Target, a pyridoxamine 5'-phosphate oxidase family protein from Arenibacter: MMKDINEAQCIEVLQNHCMGYLAYMDHDTPYVLPITYYYNPEEKCIISISGEGHKMRCIREHPSVALNVSNKSSLKDWQSVMVHGEVEEIKGSNSKYQLHQFLQGVKRISGNNKENVNLQFISDFSSKNTEGGTSVVYRIKIKEITGKQRKPK

Starting binder, a 74-residue minibinder: DEEEEEIEEMFEDVLEVAENLLGRQPKLLESLLKFLKSPEGRKKAIEIIRNALKNGEMPVIAFYKIYKAFKKAQ

Modelled complex:
């Protein structure tokens, strides 16, 4: 049976996972790709990291994005959360703080739920950003969050 | 029935993604909505959504496939 879940339930899904699909636009062409993220409950925003490239160039020109996160056990037992938001790059000293929060959060969450997170890539990204590399730390400011679930009878 | 209700639920999710992503491109959004209201467009969107439900695909992926169908119809 499929039904809506409330905001608190949506946030619980976000907090317990660190992988999702991000949708963004390149002019009139959509792209959807996986990202690793961390939901920061104190700031009520989503933190993620990226290298410079097509995604960040497109998002700088059109910051509206959608993030779809799921907790799926089977075709008949799942939760799906949709976040509608706008991306904001984090710069300066706050970038280092948010990167630290992201790394600690992802490490904890991926260990708990066994999500397939590439921890070596994330560690390598952190080293470059700490040394003043060209890596990007960004947040998704949440405009709307909705969710649905299907549970076995 | 349950399949029809689930198709409507995912269609709503797809429309919400479209409104979010294309909100600053109102003519493009209007064109997409017009396609989805047409008999051909609605039939194609329902087909994509039905397959997404069968395959356990997230609504954002269904949106992507529906948008590709829209562009081909242009």
């Amino acid at each position: 049976m499929m039904k809506d879940i409330n905001e608190a339930q949506c946030i619980e899904v976000l907090q317990n996972h660190c992988m999702g699909y991000l949708a963004y636009m390149d002019h009139d062409t959509p792209y959807v790709l996986p990202i690793t993220y961390y939901y920061n409950p104190e700031e009520k925003c989503i933190i993620s990291i990226s290298g410079e490239g097509h995604k960040m160039r497109c998002i700088r020109e059109h910051p509206s994005v959608a993030l779809n996160v799921s907790n799926k056990s089977s075709l008949k037992d799942w939760q799906s959360v949709m976040v509608h938001g706008e991306v904001e790059e984090i710069k300066g000293s706050n970038s280092k703080y948010q990167l630290h929060q992201f790394l600690q959060g992802v490490k904890r969450i991926s260990g708990n739920n066994k999500e397939n997170v590439n921890l070596q890539f994330i560690s390598d990204f952190s080293s470059k950003n700490t040394e003043g590399g060209t890596s990007v730390v960004y947040r998704i400011k949440i405009k709307e969050i909705t969710g649905k679930q299907r549970k076995p009878k | 029935d349950e399949e029809e209700e689930e198709i409507e639920e995912m269609f709503e999710d797809v429309l919400e993604v479209a409104e979010n992503l294309l909100g600053r491109q109102p003519k493009l959004l209007e064109s997409l909505l017009k396609f989805l209201k047409s008999p051909e467009g609605r039939k194609k969107a329902i087909e994509i959504i039905r397959n997404a439900l069968k395959n356990g695909e997230m609504p954002v992926i269904a949106f992507y496939k529906i948008y590709k169908a829209f562009k081909k119809a242009q």

The binder was aimed at a face of the target built mostly from strands, with a few loop residues at its edge. This surface is mixed. Target residues Ala23, Met25, Pro30, Val32, Val65 and Met82 offer nonpolar side chains, while Lys72, Lys148 and Arg150 carry positive charge and Asp4, Asp28 and Glu86 negative charge. In the starting design, binder helix 1 ran past Met2, Lys148, Met82, His84 and Val65 of the target. Binder helix 4 covered Pro30 and Val32 and approached Asp28, and the loop before it lay near Tyr21, Asn68 and Lys72. The structures and the binding effects described here are all predictions, not measurements, and could be wrong.

Each step below was compared with the current lead, which at the outset was the starting design.

## Step 1: leucine 28 to histidine

Leu28 sits at helix 2 of the binder, where it packed against Asp28 of the target. The mutation replaced it with histidine. The leucine 28 to histidine mutation was predicted to compromise affinity for the target severely, and the starting design remained the current lead. The variant had no reliably predicted placement on the target, so no new contacts can be described. Histidine is more polar than leucine, and the loss of a nonpolar side chain here may have contributed.

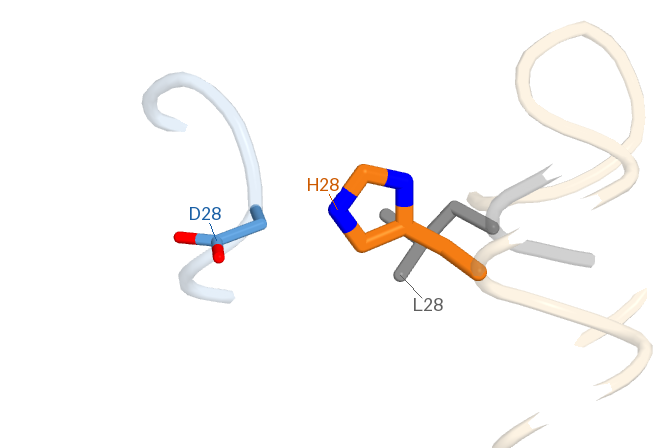
Close-up of leucine 28 to histidine on the binder, with the old side chain in gray, the new one in orange and target residue Asp28 in blue. Here and below, any dashes link polar atoms that lie close in one sampled model; the text counts only contacts that most of the models share.

## Step 2: lysine 71 to glutamate

Lys71, on binder helix 4, formed a salt bridge with Asp28 of the target. The mutation reversed its charge. Lysine 71 to glutamate likely disfavored complex formation, with a large predicted drop, and was not carried forward. Again the model gave no trustworthy bound arrangement. The probable reason is simple: a glutamate facing the target's Asp28 would bring two negative charges together where opposite charges had attracted.

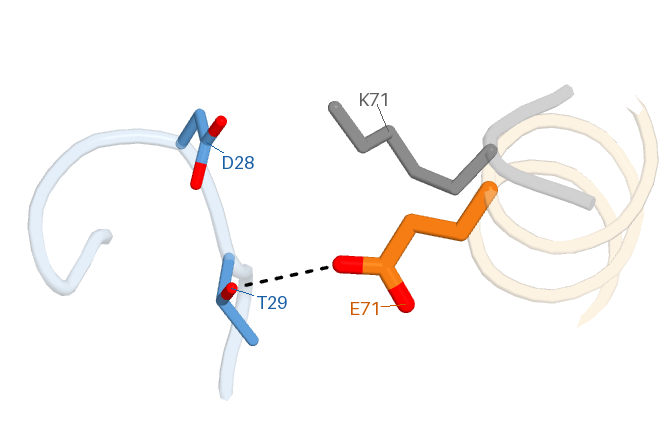
Close-up of lysine 71 to glutamate on the binder, with target residues Asp28 and Thr29.

## Step 3: leucine 21 to serine

Leu21, on binder helix 1, packed among Ala23, Met25 and Val65 of the target, and its backbone hydrogen-bonded to the target's His62. The mutation put a serine there. Leucine 21 to serine on the binder: predicted binding was far down against the current lead, which stayed as it was. No dependable pose emerged for the variant. Serine is smaller and more polar than leucine, so it was probably a poor substitute beside three nonpolar target residues.

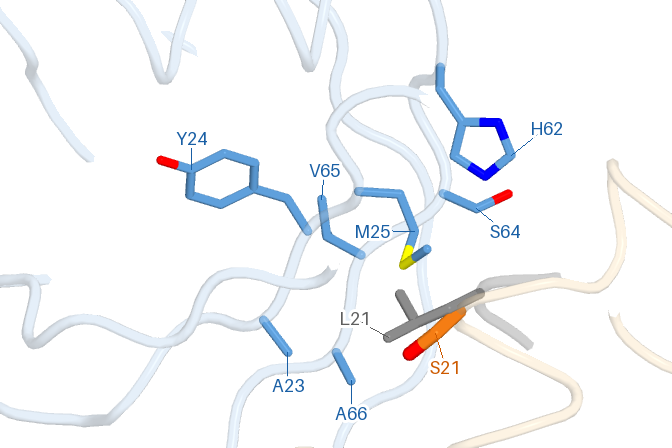
Close-up of leucine 21 to serine, the variant laid onto the earlier design's pose, with target residues Ala23, Met25, His62 and Val65 among those drawn.

## Step 4: arginine 24 to glutamate

Arg24 lies in the binder loop after helix 1 and made only marginal contact with His62 and Pro63 of the target. The mutation swapped its positive charge for a negative one. Introducing glutamate 24 into the binder sharply decreased its predicted affinity for the target, and the mutation was dropped. The binding mode could not be predicted with confidence. The slight contacts of the original arginine do not explain so large an effect; the charge reversal may matter, but the model does not show how.

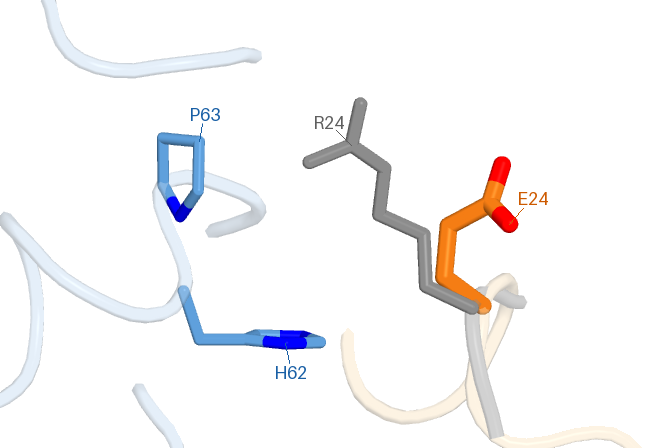
Close-up of arginine 24 to glutamate, the variant laid onto the earlier design's pose, with target residues His62 and Pro63.

## Step 5: methionine 58 to glutamate

Met58, in the binder loop before helix 4, packed against Tyr21, Asn68, Val69 and Ser70 of the target. The mutation exchanged this nonpolar side chain for an acidic one. Predicted binding after methionine 58 to glutamate was much stronger, and the variant became the current lead. Glu58 still packed on the target's Tyr21 and Asn68, and it added a hydrogen bond to Ser70 and a salt bridge with Lys72. Elsewhere, binder Glu12 gained a salt bridge with the target's Lys148. The likely reason is that an acid at position 58 can pair with the positive charge of Lys72, which methionine could not.

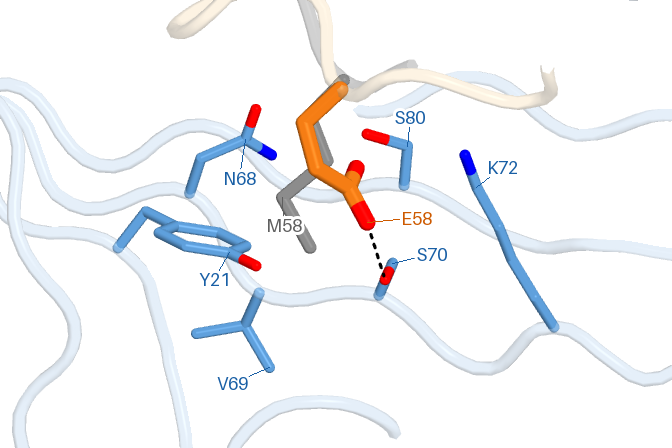
Close-up of methionine 58 to glutamate on the binder, with target residues Tyr21, Asn68, Ser70 and Lys72 among those drawn.

## Step 6: methionine 10 to phenylalanine

Met10 is on binder helix 1 but had no lasting contact with the target. The mutation gave it an aromatic ring. The predicted consequence of methionine 10 to phenylalanine for complex formation with the target was a large loss, so the lead kept Met10. Phe10 did not touch the target either. The changes lay elsewhere on the binder: Glu12 lost its salt bridge with the target's Lys148, Val60 lost its backbone hydrogen bond to Asn68, and Ile61 no longer packed on Val32. Val60 gained packing on Ala23 and Met82. The lost contacts may account for the drop, though how position 10 caused them is unclear.

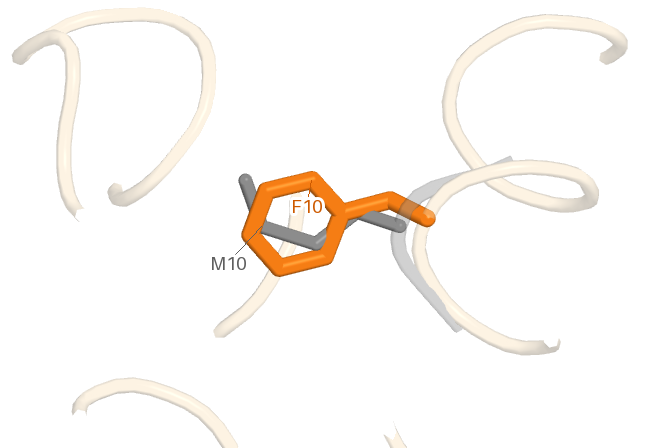
Close-up of methionine 10 to phenylalanine on the binder, with no target residue near enough to be drawn.

## Step 7: lysine 54 to glutamate

Lys54, on binder helix 3, only grazed Leu75 of the target. The mutation reversed its charge. The lysine 54 to glutamate mutation was predicted to boost affinity for the target, a plain improvement, and it joined Glu58 in the new current lead. Glu54 grazed Leu75 just as the lysine had, and no other contact changed. The contacts therefore do not explain the gain.

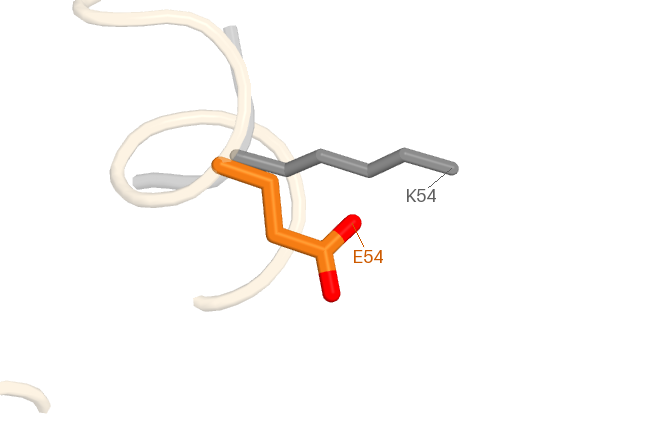
Close-up of lysine 54 to glutamate on the binder, with no target residue near enough to be drawn.

## Step 8: phenylalanine 63 to histidine

Phe63, on binder helix 4, packed against Pro30 of the target. The mutation kept a ring but made it more polar. Phenylalanine 63 to histidine likely disfavored complex formation, by a wide predicted margin, and Phe63 was retained. His63 had no stable contact with the target. A new salt bridge between binder Arg24 and the target's Glu86 did not make up for it. The more polar ring was probably a weaker partner for the nonpolar proline.

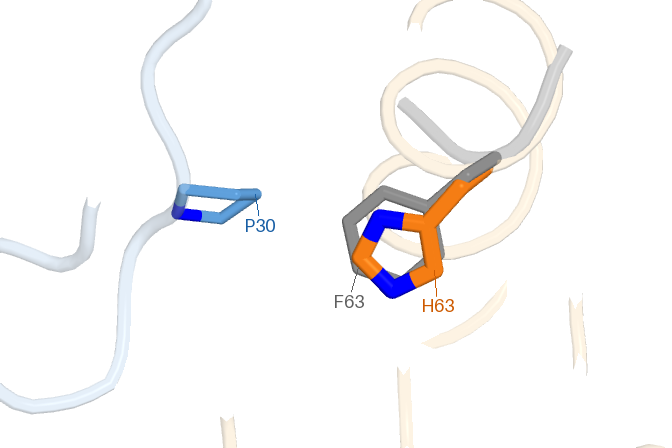
Close-up of phenylalanine 63 to histidine on the binder, with target residue Pro30.

## Step 9: aspartate 13 to tryptophan

Asp13, on binder helix 1, packed on Lys148 of the target and formed a salt bridge with it. The mutation traded this charge for a large aromatic side chain. Aspartate 13 to tryptophan on the binder: predicted binding was about flat against the current lead, which was left unchanged. Trp13 packed across Ser80, Val81, Met82, Gly147 and Lys148 of the target and hydrogen-bonded to Thr146. However, binder Glu12 lost its salt bridge with Lys148, Glu9 no longer packed there, and Asn20 lost its hydrogen bond to the backbone of Val65. The broader contact of a bigger side chain was probably offset by these losses.

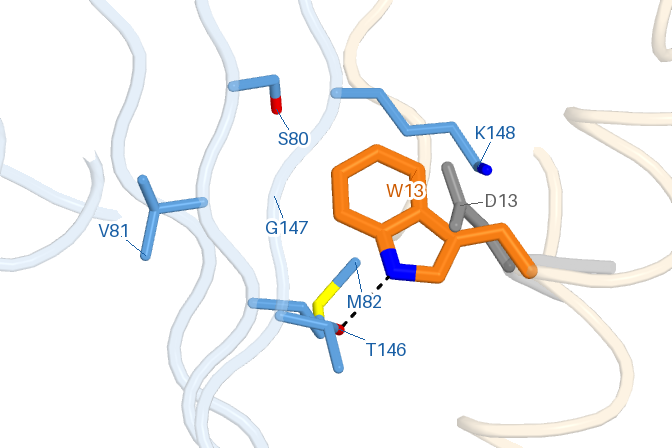
Close-up of aspartate 13 to tryptophan on the binder, with target residues Met82, Thr146, Gly147 and Lys148 among those drawn.

## Step 10: asparagine 20 to alanine

Asn20, on binder helix 1, hydrogen-bonded to His84 of the target and to the backbone of Val65, and also packed on His84. The mutation removed its polar group. Introducing alanine 20 into the binder greatly decreased its predicted affinity for the target, and the asparagine stayed. Ala20 still packed on His84, but both side-chain hydrogen bonds were gone. Binder Glu16 picked up a hydrogen bond and packing with the target's Thr146. The likely reason for the drop is that alanine cannot replace the polar contacts of asparagine.

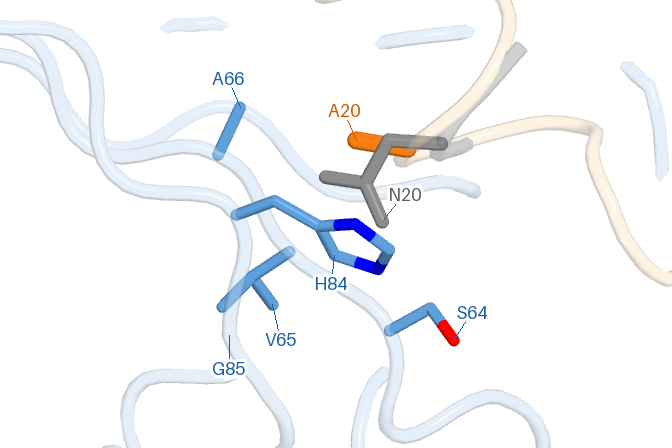
Close-up of asparagine 20 to alanine on the binder, with target residues Val65, His84 and Gly85 among those drawn.

## Step 11: asparagine 20 to tyrosine

The same asparagine, with its hydrogen bonds to the target's His84 and Val65 backbone, was next replaced by a much larger aromatic residue. Predicted binding after asparagine 20 to tyrosine was much weaker, and the current lead did not change. Tyr20 packed on Ser64, Val65, His84 and Gly85 of the target and hydrogen-bonded to the backbone of Gly85. Elsewhere on the binder, Glu2 gained a salt bridge with Arg150 and Glu9 a backbone hydrogen bond to Lys148, while Leu21 stopped packing on Ala23. More contact did not help; the larger side chain probably could not stand in for asparagine's two original hydrogen bonds.

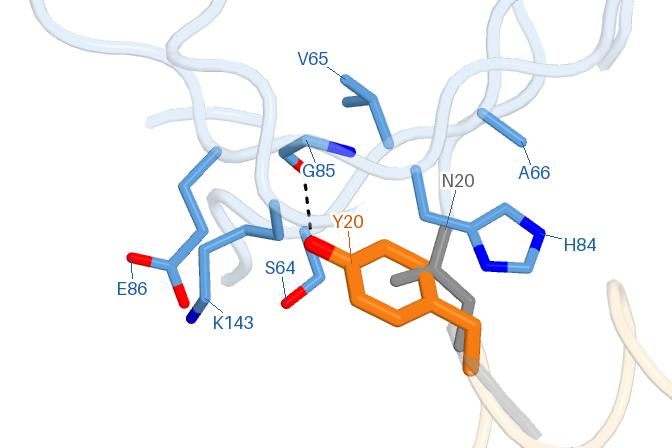
Close-up of asparagine 20 to tyrosine on the binder, with target residues Ser64, Val65, His84 and Gly85 among those drawn.

## Step 12: asparagine 20 to histidine

Here Asn20, still bonded to the target's His84 and to the backbone of Val65, gave way to a ring that is polar and smaller than tyrosine's. The predicted consequence of asparagine 20 to histidine for complex formation with the target was a plain loss, and the mutation was set aside. His20 kept the hydrogen bond to the backbone of Val65, added one to the backbone of Gly85, and packed on Ser64, His84 and Gly85. Binder Arg24 also packed on the target's Pro63. What was missing was the hydrogen bond to His84, a loss shared with the alanine and tyrosine variants and a possible reason for the result.

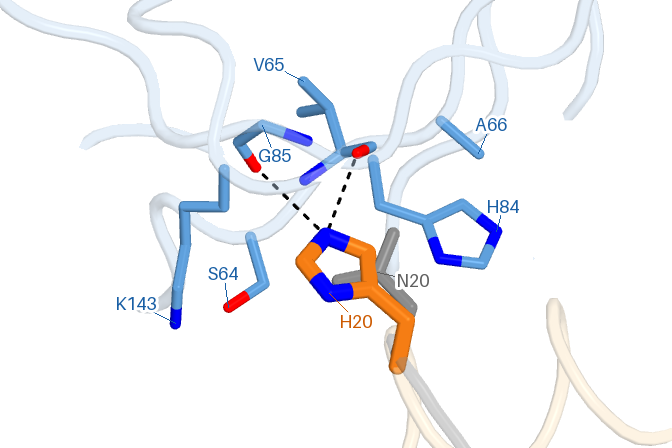
Close-up of asparagine 20 to histidine on the binder, with target residues Ser64, Val65, His84 and Gly85 among those drawn.

## Step 13: glutamate 16 to asparagine

Glu16, on binder helix 1, lay at the fringe of the interface, just reaching His84 and Thr146 of the target. The mutation shortened the side chain and removed its charge. The glutamate 16 to asparagine mutation was predicted to compromise affinity for the target, a plain loss, and Glu16 was kept. Asn16 had only slight contact with His84 and none with Thr146, while binder Arg24 gained a salt bridge with the target's Glu86. The shorter side chain's reduced reach may have contributed, but such small contacts explain little.

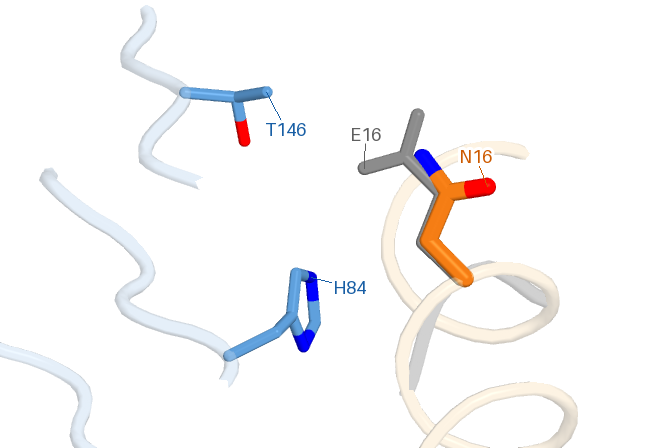
Close-up of glutamate 16 to asparagine on the binder, with target residues His84 and Thr146.

## Step 14: tyrosine 67 to phenylalanine

Tyr67, on binder helix 4, packed on Asp28 and Pro30 of the target and hydrogen-bonded to the backbone of Asp28. The mutation removed only its hydroxyl group. Tyrosine 67 to phenylalanine likely favored complex formation, a plain predicted gain, and the current lead now carried Phe67 alongside Glu54 and Glu58. Phe67 kept its packing on Pro30 but lost both contacts with Asp28. Binder Lys71 took up a hydrogen bond to the backbone of that same aspartate. A plausible reading is that a wholly nonpolar ring suited Pro30, while Lys71 covered the polar contact.

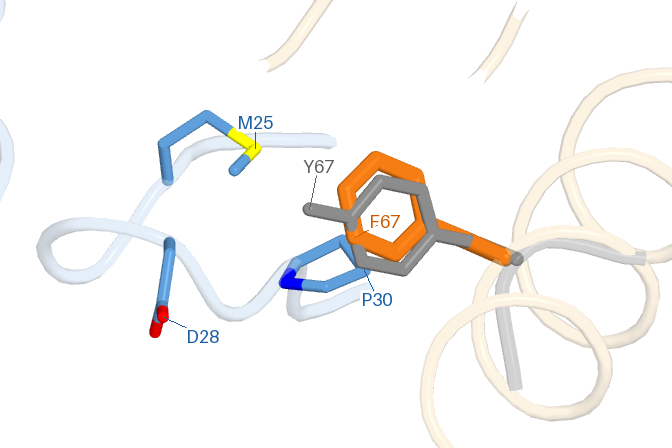
Close-up of tyrosine 67 to phenylalanine on the binder, with target residues Met25, Asp28 and Pro30.

## Step 15: asparagine 20 to alanine, with Phe67 present

The alanine mutation was tried again, now on the lead containing Phe67. Asn20 made the same contacts as before: hydrogen bonds to the target's His84 and to the backbone of Val65, plus packing on His84. Asparagine 20 to alanine on the binder: predicted binding was again far down against the current lead, which kept its asparagine. Ala20 retained only the packing on His84. Binder Glu58 gained a hydrogen bond to the target's Ser70, which did not compensate. As before, the lost polar contacts are the likely cause.

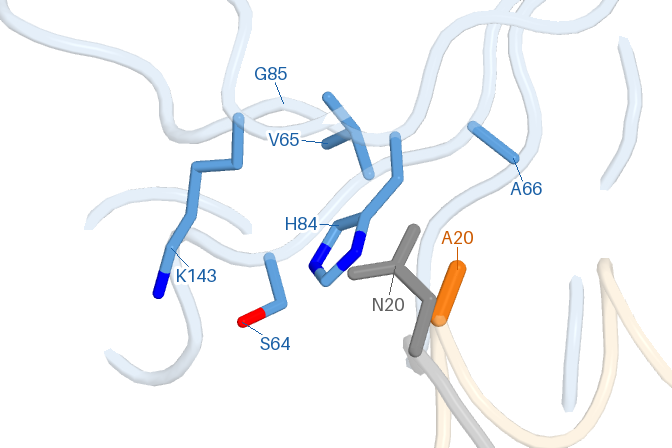
Close-up of asparagine 20 to alanine on the Phe67-containing binder, with target residues Val65, His84 and Gly85 among those drawn.

## Step 16: glutamate 6 to aspartate

Glu6, on binder helix 1, packed on Met2 of the target and formed a salt bridge with Arg150. The mutation kept the negative charge on a shorter side chain. Introducing aspartate 6 into the binder left its predicted affinity for the target about unchanged, and it was not adopted. Asp6 preserved both contacts. Elsewhere, binder Glu58 gained a hydrogen bond to Ser70 and the backbone of Leu21 lost one to His62. Retaining the charge opposite Arg150 probably explains the small effect.

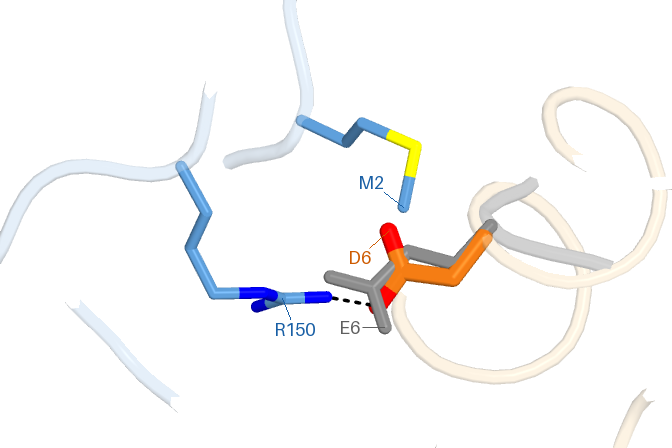
Close-up of glutamate 6 to aspartate on the binder, with target residues Met2 and Arg150.

## Step 17: glutamate 16 to arginine

Glu16 still made only fringe contact with the target's His84 and Thr146. This mutation reversed its charge on a longer side chain. Predicted binding after glutamate 16 to arginine was about the same, and the lead retained glutamate. Arg16 packed on His84 and formed a salt bridge with the target's Glu144, while binder Glu58 gained a hydrogen bond to Ser70. Arginine's length and positive charge probably let it find a new partner, making up for the loss of glutamate.

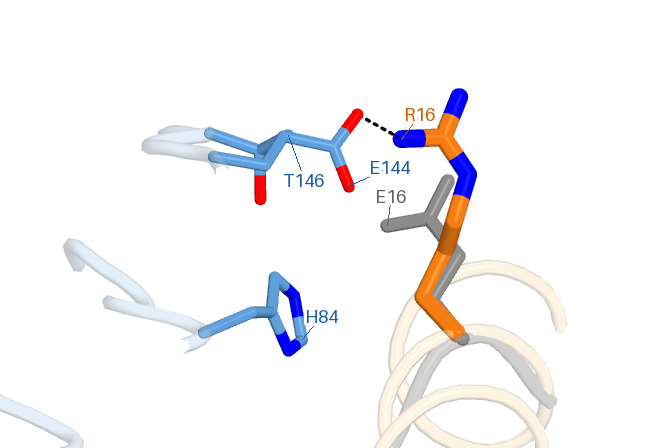
Close-up of glutamate 16 to arginine on the binder, with target residues His84, Glu144 and Thr146.

## Step 18: glycine 56 to tyrosine

Gly56, in the binder loop before helix 4, used its backbone to hydrogen-bond to Lys72 of the target. The mutation added a large aromatic side chain. The predicted consequence of glycine 56 to tyrosine for complex formation with the target was a plain loss, and glycine was kept. Tyr56 held the original backbone bond, added a side-chain hydrogen bond to the backbone of Lys72, and packed on Lys72, Leu75 and Trp78. In exchange, three binder residues on helix 4 lost contacts: Val60 with Tyr21, Ile61 with Val32, and Lys71 with the backbone of Asp28. The added bulk may have disturbed that neighboring helix.

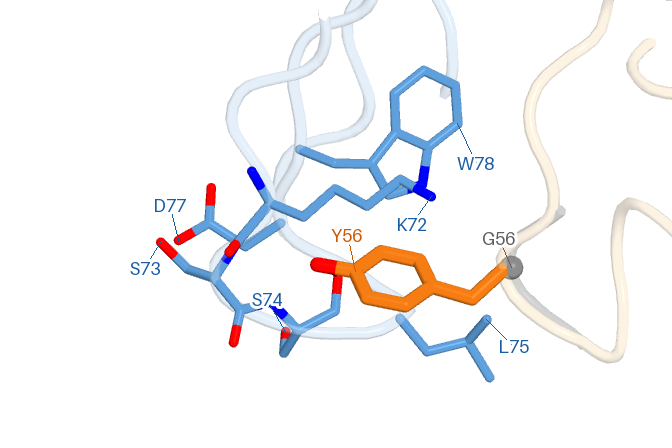
Close-up of glycine 56 to tyrosine on the binder, with target residues Lys72, Leu75 and Trp78 among those drawn.

## Step 19: asparagine 20 to tryptophan

Asn20, with its hydrogen bonds to the target's His84 and Val65 backbone, was replaced by the largest aromatic side chain. The asparagine 20 to tryptophan mutation was predicted to compromise affinity for the target severely, and the current lead stood. Trp20 packed on Ser64, His84, Gly85, Glu86 and Lys143, and hydrogen-bonded to the backbones of Val65 and Gly85. Yet the hydrogen bond to His84 was absent, and binder Val60 and Ile61 lost packing on Val32, with Val60 also leaving Tyr21. A gain of Glu58 bonding to Ser70 did not offset this. The bulk of tryptophan probably cost more than its extra contacts returned.

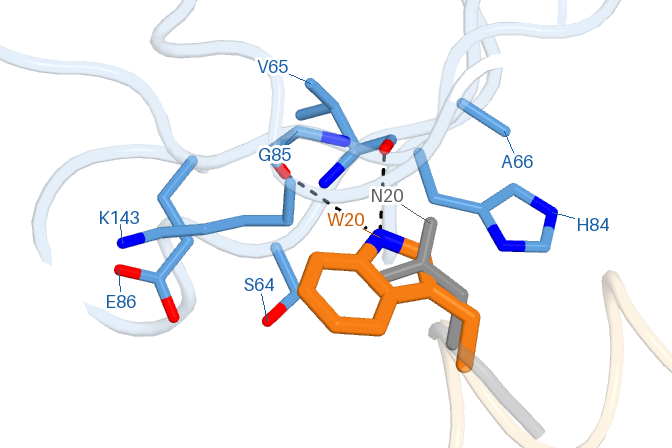
Close-up of asparagine 20 to tryptophan on the binder, with target residues Ser64, His84, Gly85, Glu86 and Lys143 among those drawn.

## The final design and what this target wants

The best design overall was the lead from step 14, carrying methionine 58 to glutamate, lysine 54 to glutamate and tyrosine 67 to phenylalanine. Its predicted binding was much stronger than that of the starting design.

Final binder: DEEEEEIEEMFEDVLEVAENLLGRQPKLLESLLKFLKSPEGRKKAIEIIRNALENGEEPVIAFYKIFKAFKKAQ

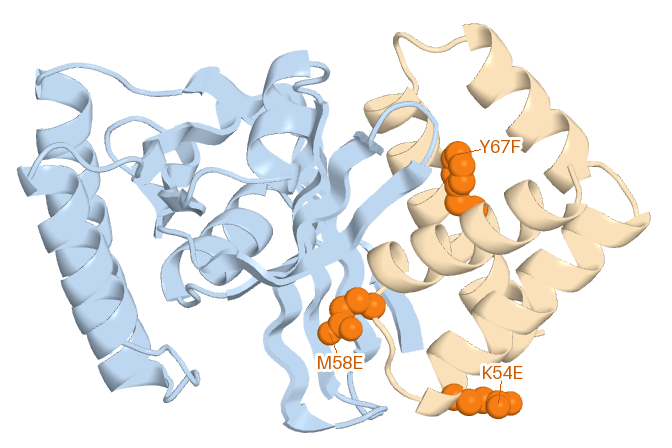
The whole final complex, with the target in pale blue, the binder in pale orange and the side chains that differ from the start shown as orange spheres.

The predictions favor matching each part of this mixed surface with its own chemistry. Near the target's Ala23, Met25 and Val65, they favor a nonpolar side chain such as Leu21; serine there was costly. At Pro30, they favor nonpolar aromatic rings at binder positions 63 and 67, with histidine a poor choice at 63. Leucine was also preferred to histidine at position 28.

Charge should oppose charge. Glu58 suits Lys72, Lys71 suits Asp28, and an acid at position 6 suits Arg150, whether glutamate or aspartate. Near Lys148, Asp13 is useful but not uniquely so, since tryptophan was predicted to do about as well. Position 16 accepted glutamate or arginine better than asparagine.

Position 20 was the most restrictive of those tested repeatedly. Alanine, tyrosine, histidine and tryptophan all fell short of asparagine, and all lacked its hydrogen bond to the target's His84. A small polar side chain is favored there, and extra bulk is best avoided. Glycine is likewise preferred over tyrosine at position 56.

Some preferences remain unexplained by contacts: glutamate over lysine at 54, arginine over glutamate at 24, and methionine over phenylalanine at 10. They are reminders that a residue barely involved in the interface can still shift the prediction, and that adding contacts does not by itself make a better binder.